# A helical minibinder against a Sphingobacterium GLPGLI family protein

The target was a GLPGLI family protein from Sphingobacterium, possibly a single domain of it.

Target sequence: MERIFSLVLLFLFSLPSFSQNPTFKIDYKYLVDEAILQQNNKQVDESQLSFITAIIQSLAFQEEGKPILQVWVNKHFVRAETSLFSNPYELNNKIDQLTFIVYPETKEYYKTDGLNDKLLDLGDSIKLASELPIKFVDGQEKKIAGYTCKLAKIIVNEDHTATIYIWYTEDLPQVYWGEYAYLKNIPGAALEISTSGIGIQAYQIKPDGDVNLFKLPSDFSEIKALN

Its site centred on a helical stretch from E46 to L59, flanked by strands and loops that included Y30 and T195 to G199. The binder was a 79-residue design with three helices.

Starting design: MTLEELQQNVLDALDAVFDEYSGDPEASETLKRLYREAVEEMEDIDEKADENGIELTPEGFQGEMHNFAARLLLKVPAQ

Predicted structure:
Amino acid sequence: MERIFSLVLLFLFSLPSFSQNPTFKIDYKYLVDEAILQQNNKQVDESQLSFITAIIQSLAFQEEGKPILQVWVNKHFVRAETSLFSNPYELNNKIDQLTFIVYPETKEYYKTDGLNDKLLDLGDSIKLASELPIKFVDGQEKKIAGYTCKLAKIIVNEDHTATIYIWYTEDLPQVYWGEYAYLKNIPGAALEISTSGIGIQAYQIKPDGDVNLFKLPSDFSEIKALN
Amino acid sequence: MTLEELQQNVLDALDAVFDEYSGDPEASETLKRLYREAVEEMEDIDEKADENGIELTPEGFQGEMHNFAARLLLKVPAQ
């Protein structure tokens, strides 16, 4: 009795530190909600919406079990790549606010100032999505990939017909990459981002503890940005 | 599906939209501009792959064109 109890107690104290900076892998799929698309067809220029819908429907081939985007994240870093287009990949150091575009096949990389943020054409001006106010919506919850998410919105135009909907969880570290640099303003991991029923949604989230994914390889050379 | 088949599916779908609106001069002018933007995007995707020395896959092309469509949805004017 005493020896078994002592071993269990020692085992509990010898467990790995829970203060580790765990890394999560988030797999995203395309989100297409045709009911919402049909609703918007009644509210916006029908010819333009028909054009956009034709692109989306002609691309409605998603190989099952393959993510269109994979993101690795912990408290300090984000790595983003398509699983099918993994050269280049983007590496974000959240602490130092540094972004790298990394080319594994040529062993090259460059540093960027984040100009890949989503550009919004407002007719008489072009703005970065990260410059627009975020509205956090109380009382809205949605479960995505096993996480309870809250709602945020970026309202692009005055009549609110162009709105980015962001479902996020504070239970995961903040993610941002590429055209989603505006997610720097979201407190946690965005698991669904959409406009008019079109976007991306996380479908699988699991621990993936290889922190070397966030390091620039020592044999890579810095280059100037390609045009 | 091959990359070429997927690219042709996109072009065929856009041609069908042009045919649908061929009797509407205002819509036709707007669709002509959007068609140019779509063709330019498809060319930019190919060019990016070539510049990086990588093979563009059907799924990579699909992802880039989905992103393009999402960008266009944010520009569609309110009615």
């Amino acid at each position: 009795m005493e020896r078994i109890f002592s071993l269990v107690l020692l085992f509990l104290f010898s467990l790995p530190s829970f203060s580790q900076n765990p890394t999560f892998k988030i797999d995203y799929k395309y989100l297409v909600d045709e009911a919402i698309l049909q609703q918007n067809n009644k509210q916006v220029d029908e010819s333009q919406l028909s054009f956009i819908t034709a692109i989306i429907q002609s691309l409605a081939f998603q190989e099952e079990g393959k993510p269109i985007l994979q993101v690795w994240v912990n408290k300090h870093f984000v790595r983003a790549e398509t699983s099918l287009f993994s050269n280049p990949y983007e590496l974000n150091n959240k602490i130092d606010q540094l972004t790298f575009i990394v080319y594994p096949e040529t062993k090259e990389y460059y540093k960027t100032d984040g100009l890949n943020d989503k550009l919004l054409d407002l007719g008489d001006s072009i703005k970065l999505a990260s410059e627009l106010p975020i509205k956090f919506v109380d009382g809205q919850e949605k479960k995505i990939a096993g996480y309870t998410c809250k709602l945020a919105k970026i309202i692009v135009n005055e009549d609110h017909t162009a709105t980015i909907y962001i479902w996020y969880t504070e239970d995961l570290p903040q993610v941002y990459w590429g055209e989603y640099a505006y997610l720097k303003n979201i407190p946690g991991a965005a698991l669904e981002i959409s406009t008019s029923g079109i976007g991306i949604q996380a479908y699988q989230i699991k621990p993936d503890g290889d922190v070397n994914l966030f390091k620039l390889p020592s044999d890579f050379s810095e280059i100037k940005a390609l045009n | 599906m091959t990359l070429e088949e997927l690219q042709q599916n996109v072009l065929d779908a856009l041609d069908a939209v042009f045919d649908e609106y061929s009797g509407d001069p205002e819509a036709s002018e707007t669709l002509k501009r959007l068609y140019r933007e779509a063709v330019e995007e498809m060319e930019d995707i190919d060019e990016k792959a070539d510049e990086n020395g990588i093979e563009l896959t059907p799924e990579g092309f699909q992802g880039e064109m989905h992103n393009f469509a999402a960008r266009l949805l944010l520009k569609v004017p309110a009615q």

All structures and binding changes described here were computed by a model, and none was measured. Each mutant was made from the running best and compared with it.

## Along the target's helix

The model placed Q62F below the running best, the starting design, in predicted binding. On binder helix 3, Q62 had touched target Y30 and L59 and hydrogen-bonded to the backbone of L59 and F61. Phenylalanine kept the packing but could not form those bonds, the likely cost of the swap.

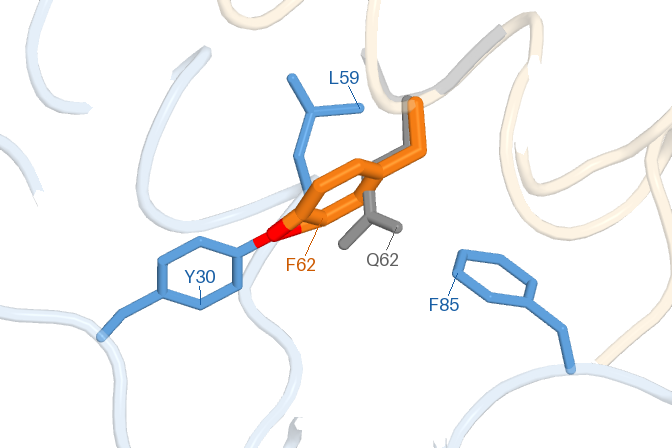
Q62F beside target Y30, L59 and F85, with the old side chain gray, the new one orange and target residues blue. Only one of the repeated predictions is pictured each time, with dashes for its possible hydrogen bonds; the text goes by what most predictions agree on, which may be fewer bonds.

V17Y amounted to a downgrade in predicted binding. V17, on binder helix 1, had rested against target S50 and F51. With tyrosine the model could not place the binder reliably, so there were no new contacts to interpret. A rigid ring may simply have fitted this spot poorly.

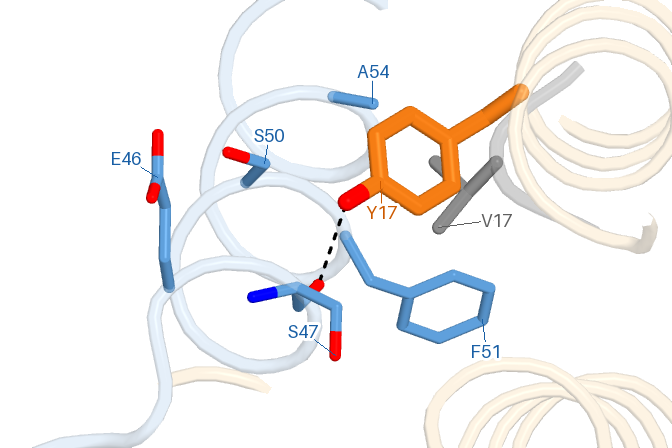
V17Y near target S47, S50, F51 and A54.

For A13H, the model returned improved binding, and this mutant became the running best. Alanine on binder helix 1 had reached only target A54, whereas histidine also reached Q57 and S58, plausibly covering surface that a methyl group left open. Binder N9 gained a hydrogen bond to the target's S58 backbone, and binder N52 gained one to target Y103, although binder V10 and F61 left target L59.

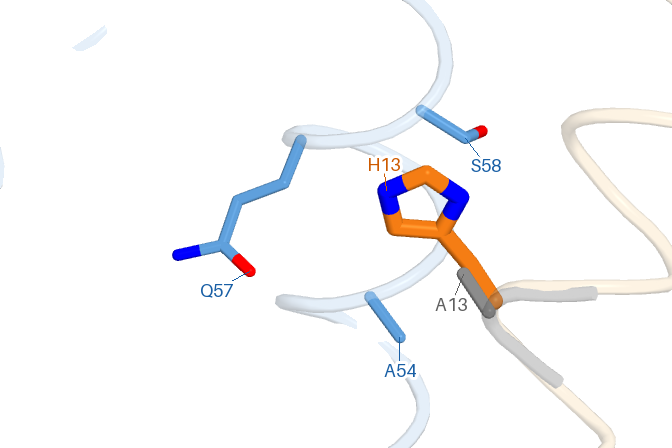
A13H with target A54, Q57 and S58.

## The rim and the end of the target's helix

N52Q showed essentially no change in predicted affinity and was not kept. N52, on binder helix 2, had leaned against and hydrogen-bonded to target Y103, while the longer glutamine found no lasting partner. That bond therefore seemed dispensable.

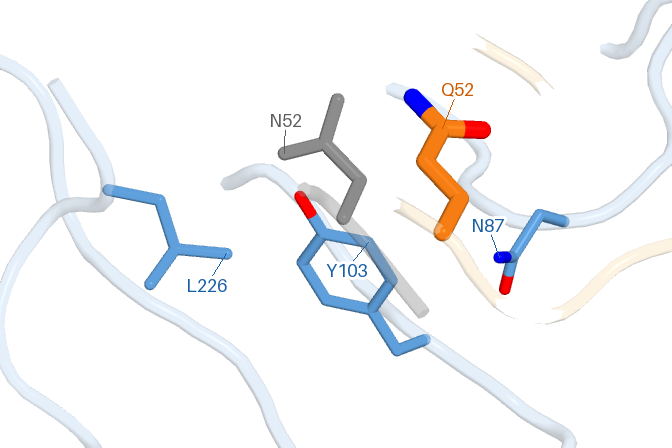
N52Q near target N87, Y103 and L226.

Q62F, now on the binder carrying H13, looked like a large step backward in the prediction. Phenylalanine touched target Y30, L59 and L84, but glutamine's hydrogen bond to the L59 backbone was gone. The pose shifted, and binder G63 lost its backbone bond to target Y30. Together, the two tests suggested that extra packing could not replace a polar anchor here.

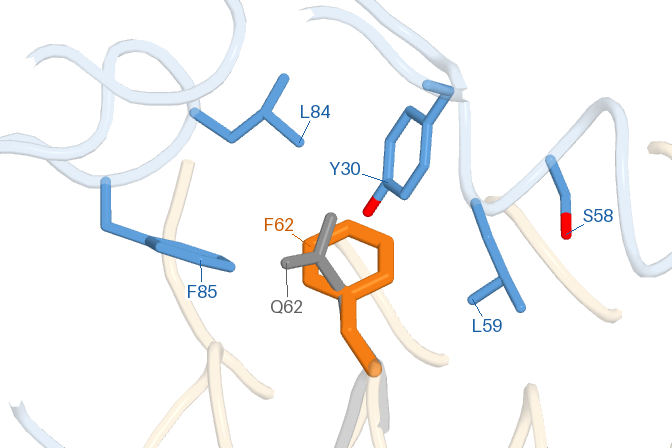
Q62F among target Y30, S58, L59, L84 and F85.

## Hydrophobic contacts across the site

The computed verdict on L34F with V76I was beneficial, and the double mutant became the running best. On binder helix 2, F34 met the same target Q48 and F51 as leucine had, now with an aromatic ring. On helix 3, I76 kept valine's contacts with target V44 and Q48 and traded D45 for the nonpolar I52. Either swap might have tightened the packing, but neither was tested alone.

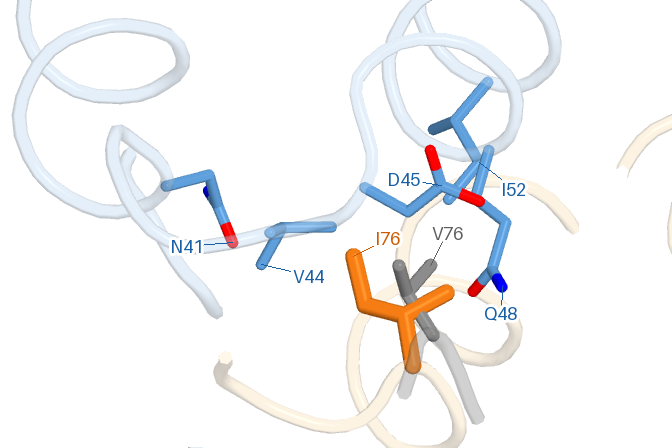
V76I with target V44, D45, Q48 and I52.

E59Y fell far short of the running best in predicted binding. E59, on binder helix 3, had only grazed target Y30 and S83, and tyrosine settled against target F61. Meanwhile binder H66 lost its own contact with that ring, and binder Q79 lost a backbone bond to target Q43. The tyrosine may have displaced H66, though the local contacts hardly accounted for so large a drop.

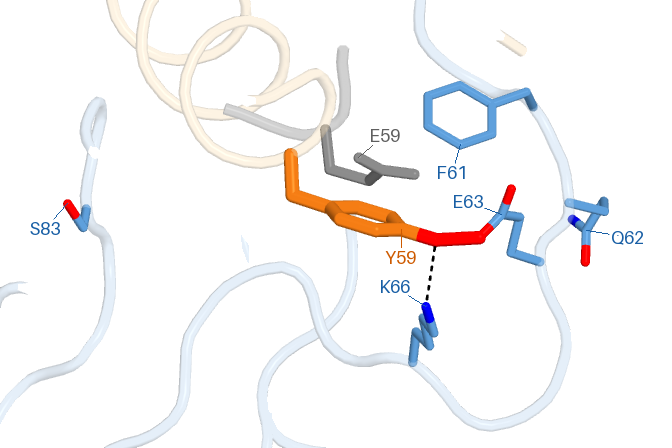
E59Y near target F61, E63, K66 and S83.

L74M came out as a downgrade in modelled binding. L74, on binder helix 3, had sat in a largely nonpolar patch formed by target V156, A162, I164 and T195. Methionine kept most of these but lost A162, suggesting that branched leucine filled the patch better than a slender, flexible chain.

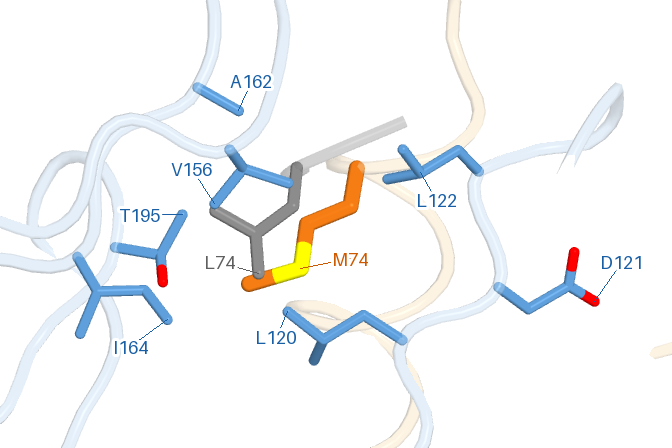
L74M among target V156, A162, I164 and T195.

The model reported improved binding for A70I, which was carried forward. Alanine on binder helix 3 had scarcely reached target T195 and I198, whereas isoleucine nestled against I198. The added hydrophobic contact apparently outweighed the loss of hydrogen bonds from binder T57 and G60 to the target's S83 backbone.

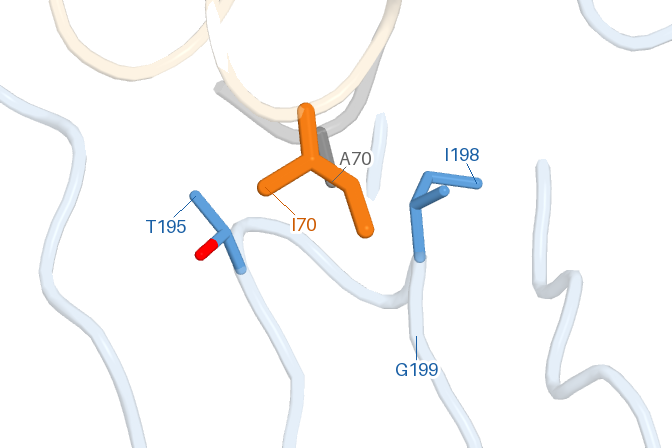
A70I with target T195, I198 and G199.

A69Y brought a large loss in predicted affinity. Although next to binder position 70, A69 faced a different surface and already lay against target I55 and I56. Tyrosine retained only I55, the pose shifted, and binder L6 came away from target L59. The ring probably had no room between the helices.

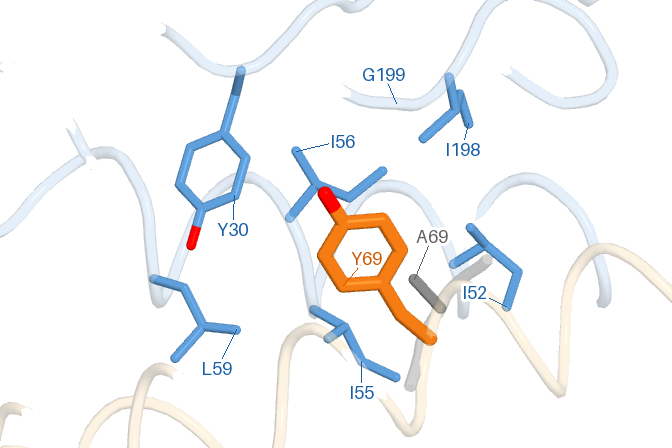
A69Y near target I52, I55, I56 and L59.

## Binder helix 2 and target F51

Y35F looked like a major setback in the model. Both rings, on binder helix 2, touched target F51, and the only chemical difference was a hydroxyl. Farther away, hydrogen bonds from binder H66 to the target's G199 backbone and from binder N67 to target E179 disappeared. The hydroxyl may have helped to position the binder's helices, but the contacts at the swap itself offered no explanation.

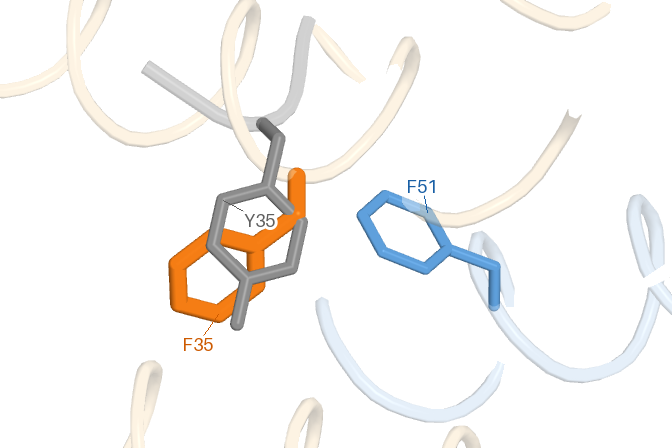
Y35F beside target F51.

L31I with E59N was judged detrimental to predicted binding. On binder helix 2, isoleucine kept leucine's contacts with target S47 and F51. On helix 3, E59 had by now formed a salt bridge with target K66, which neutral asparagine gave up for a contact with S83. Losing the charge was a plausible cause, consistent with E59Y, but the two swaps could not be separated.

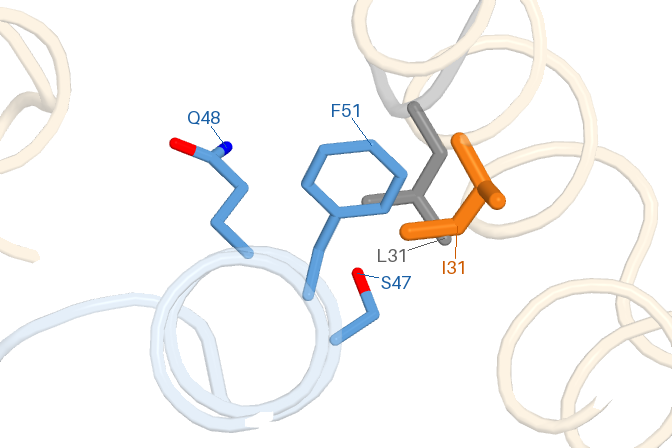
L31I with target S47, Q48 and F51.

## The far end of binder helix 3

P77Q outperformed the running best in predicted binding and took its place. Proline had only brushed target Q43, V44 and Q48. Glutamine hydrogen-bonded to target N41 and S196, touched A162, and bonded through its backbone to T161. Its amide side chain suited these polar neighbours, and removing proline may also have eased the end of the helix. Binder A78 gained contact with target N157, while binder Q79 lost its backbone bond to target Q43.

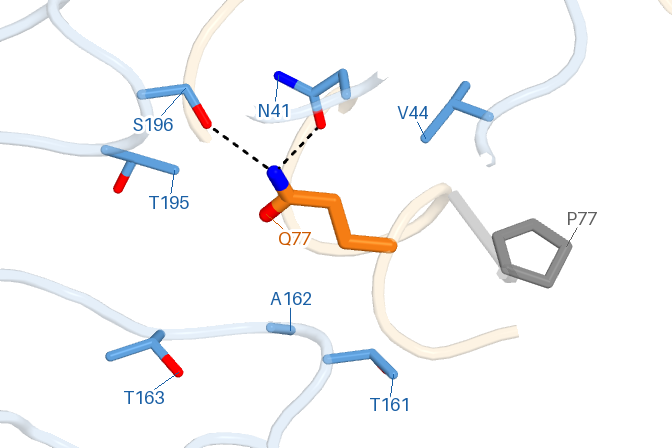
P77Q among target N41, T161, A162 and S196.

L73D proved a downgrade in computed binding. Leucine on binder helix 3 had lain against target I52 and T195. Aspartate touched I52 and I198 and made new hydrogen bonds to T195 and S196. These probably failed to repay the cost of stripping water from a charge and placing it between isoleucines.

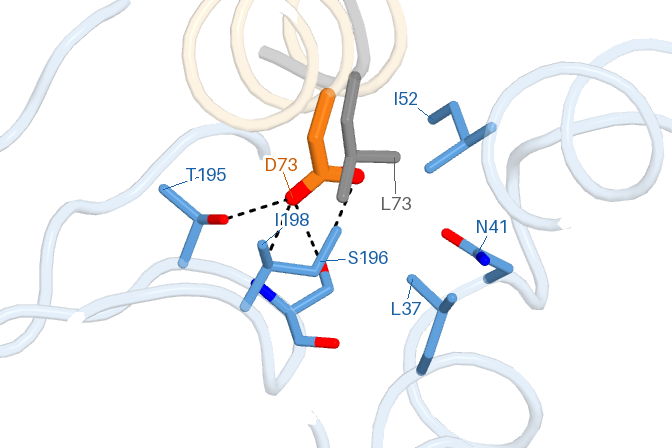
L73D among target I52, T195, S196 and I198.

## Binder helix 1 and the rim

The model left binding about unaltered for V17M, and valine stayed. Methionine kept the binder's contacts with target S50 and F51 and added A54. The position thus seemed to accept a flexible chain more readily than tyrosine's ring, without rewarding the extra reach.

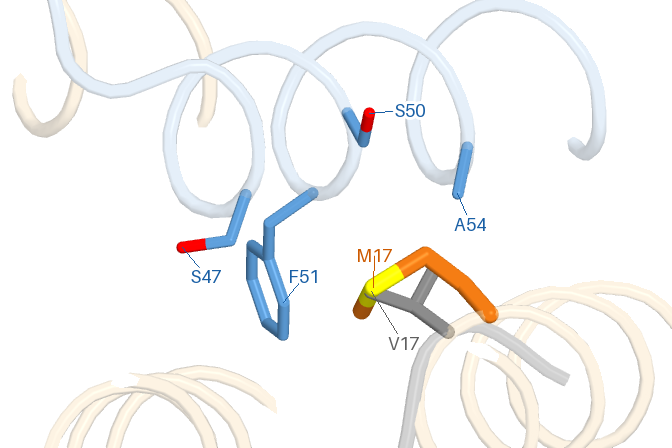
V17M with target S50, F51 and A54.

H13W gave no clear change in predicted affinity, so histidine was retained. Tryptophan on binder helix 1 covered the same target A54, Q57 and S58. Reaching this surface appeared to be what mattered, and a larger ring added little.

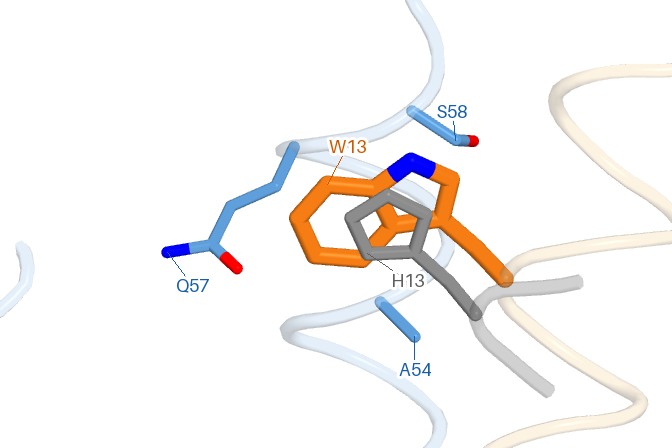
H13W with target A54, Q57 and S58.

The computed verdict on N52G was inconsequential, and the swap was set aside. Binder N52 was by then only skimming target Y103 and N227, and glycine only skimmed L226. As with N52Q, this edge of helix 2 seemed to contribute little.

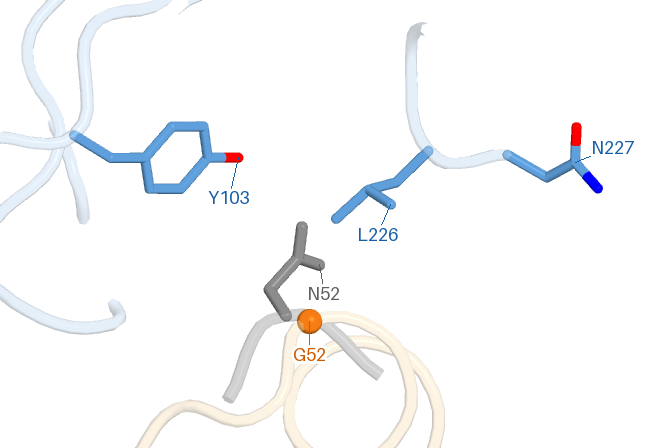
N52G near target Y103, L226 and N227.

## What the target favored

The best design overall carried A13H, L34F, A70I, V76I and P77Q. Its predicted binding was far better than that of the starting design, and its interface was modelled with confidence.

Final design: MTLEELQQNVLDHLDAVFDEYSGDPEASETLKRFYREAVEEMEDIDEKADENGIELTPEGFQGEMHNFAIRLLLKIQAQ

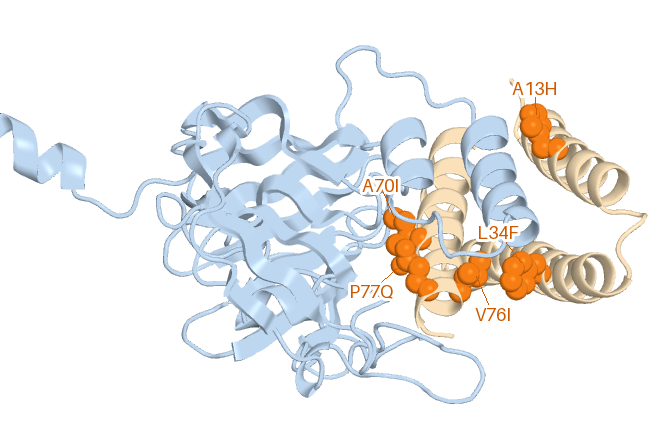
The final complex, with the target pale blue, the binder pale orange and side chains that differ from the start as orange spheres.

The predictions favored a hydrophobic centre around target F51, I52, I55 and I56, met by binder L14, V17, L31, F34, F68, L72 and I76, although not all of these were tested. Along binder helix 3, they favored a small alanine at 69, isoleucine at 70 to reach target I198, and leucines at 73 and 74 on either side of target T195. On helix 1, either histidine or tryptophan at 13 served to cover target A54, Q57 and S58.

Polar groups were favored at particular spots: binder Q62 against the target's L59 backbone, and binder Q77 between target N41 and S196. The predictions also supported keeping the binder's Y35 hydroxyl and, less certainly, the charge of its E59, while position 52 was tolerant.

The swaps to avoid in the binder were tyrosine at 17, 59 or 69, phenylalanine at 35 or 62, aspartate at 73 and methionine at 74. Added bulk was favored mainly where a small side chain had fallen short of the target, and new hydrogen bonds were no assurance of better predicted binding when they came at the price of a hydrophobic side chain.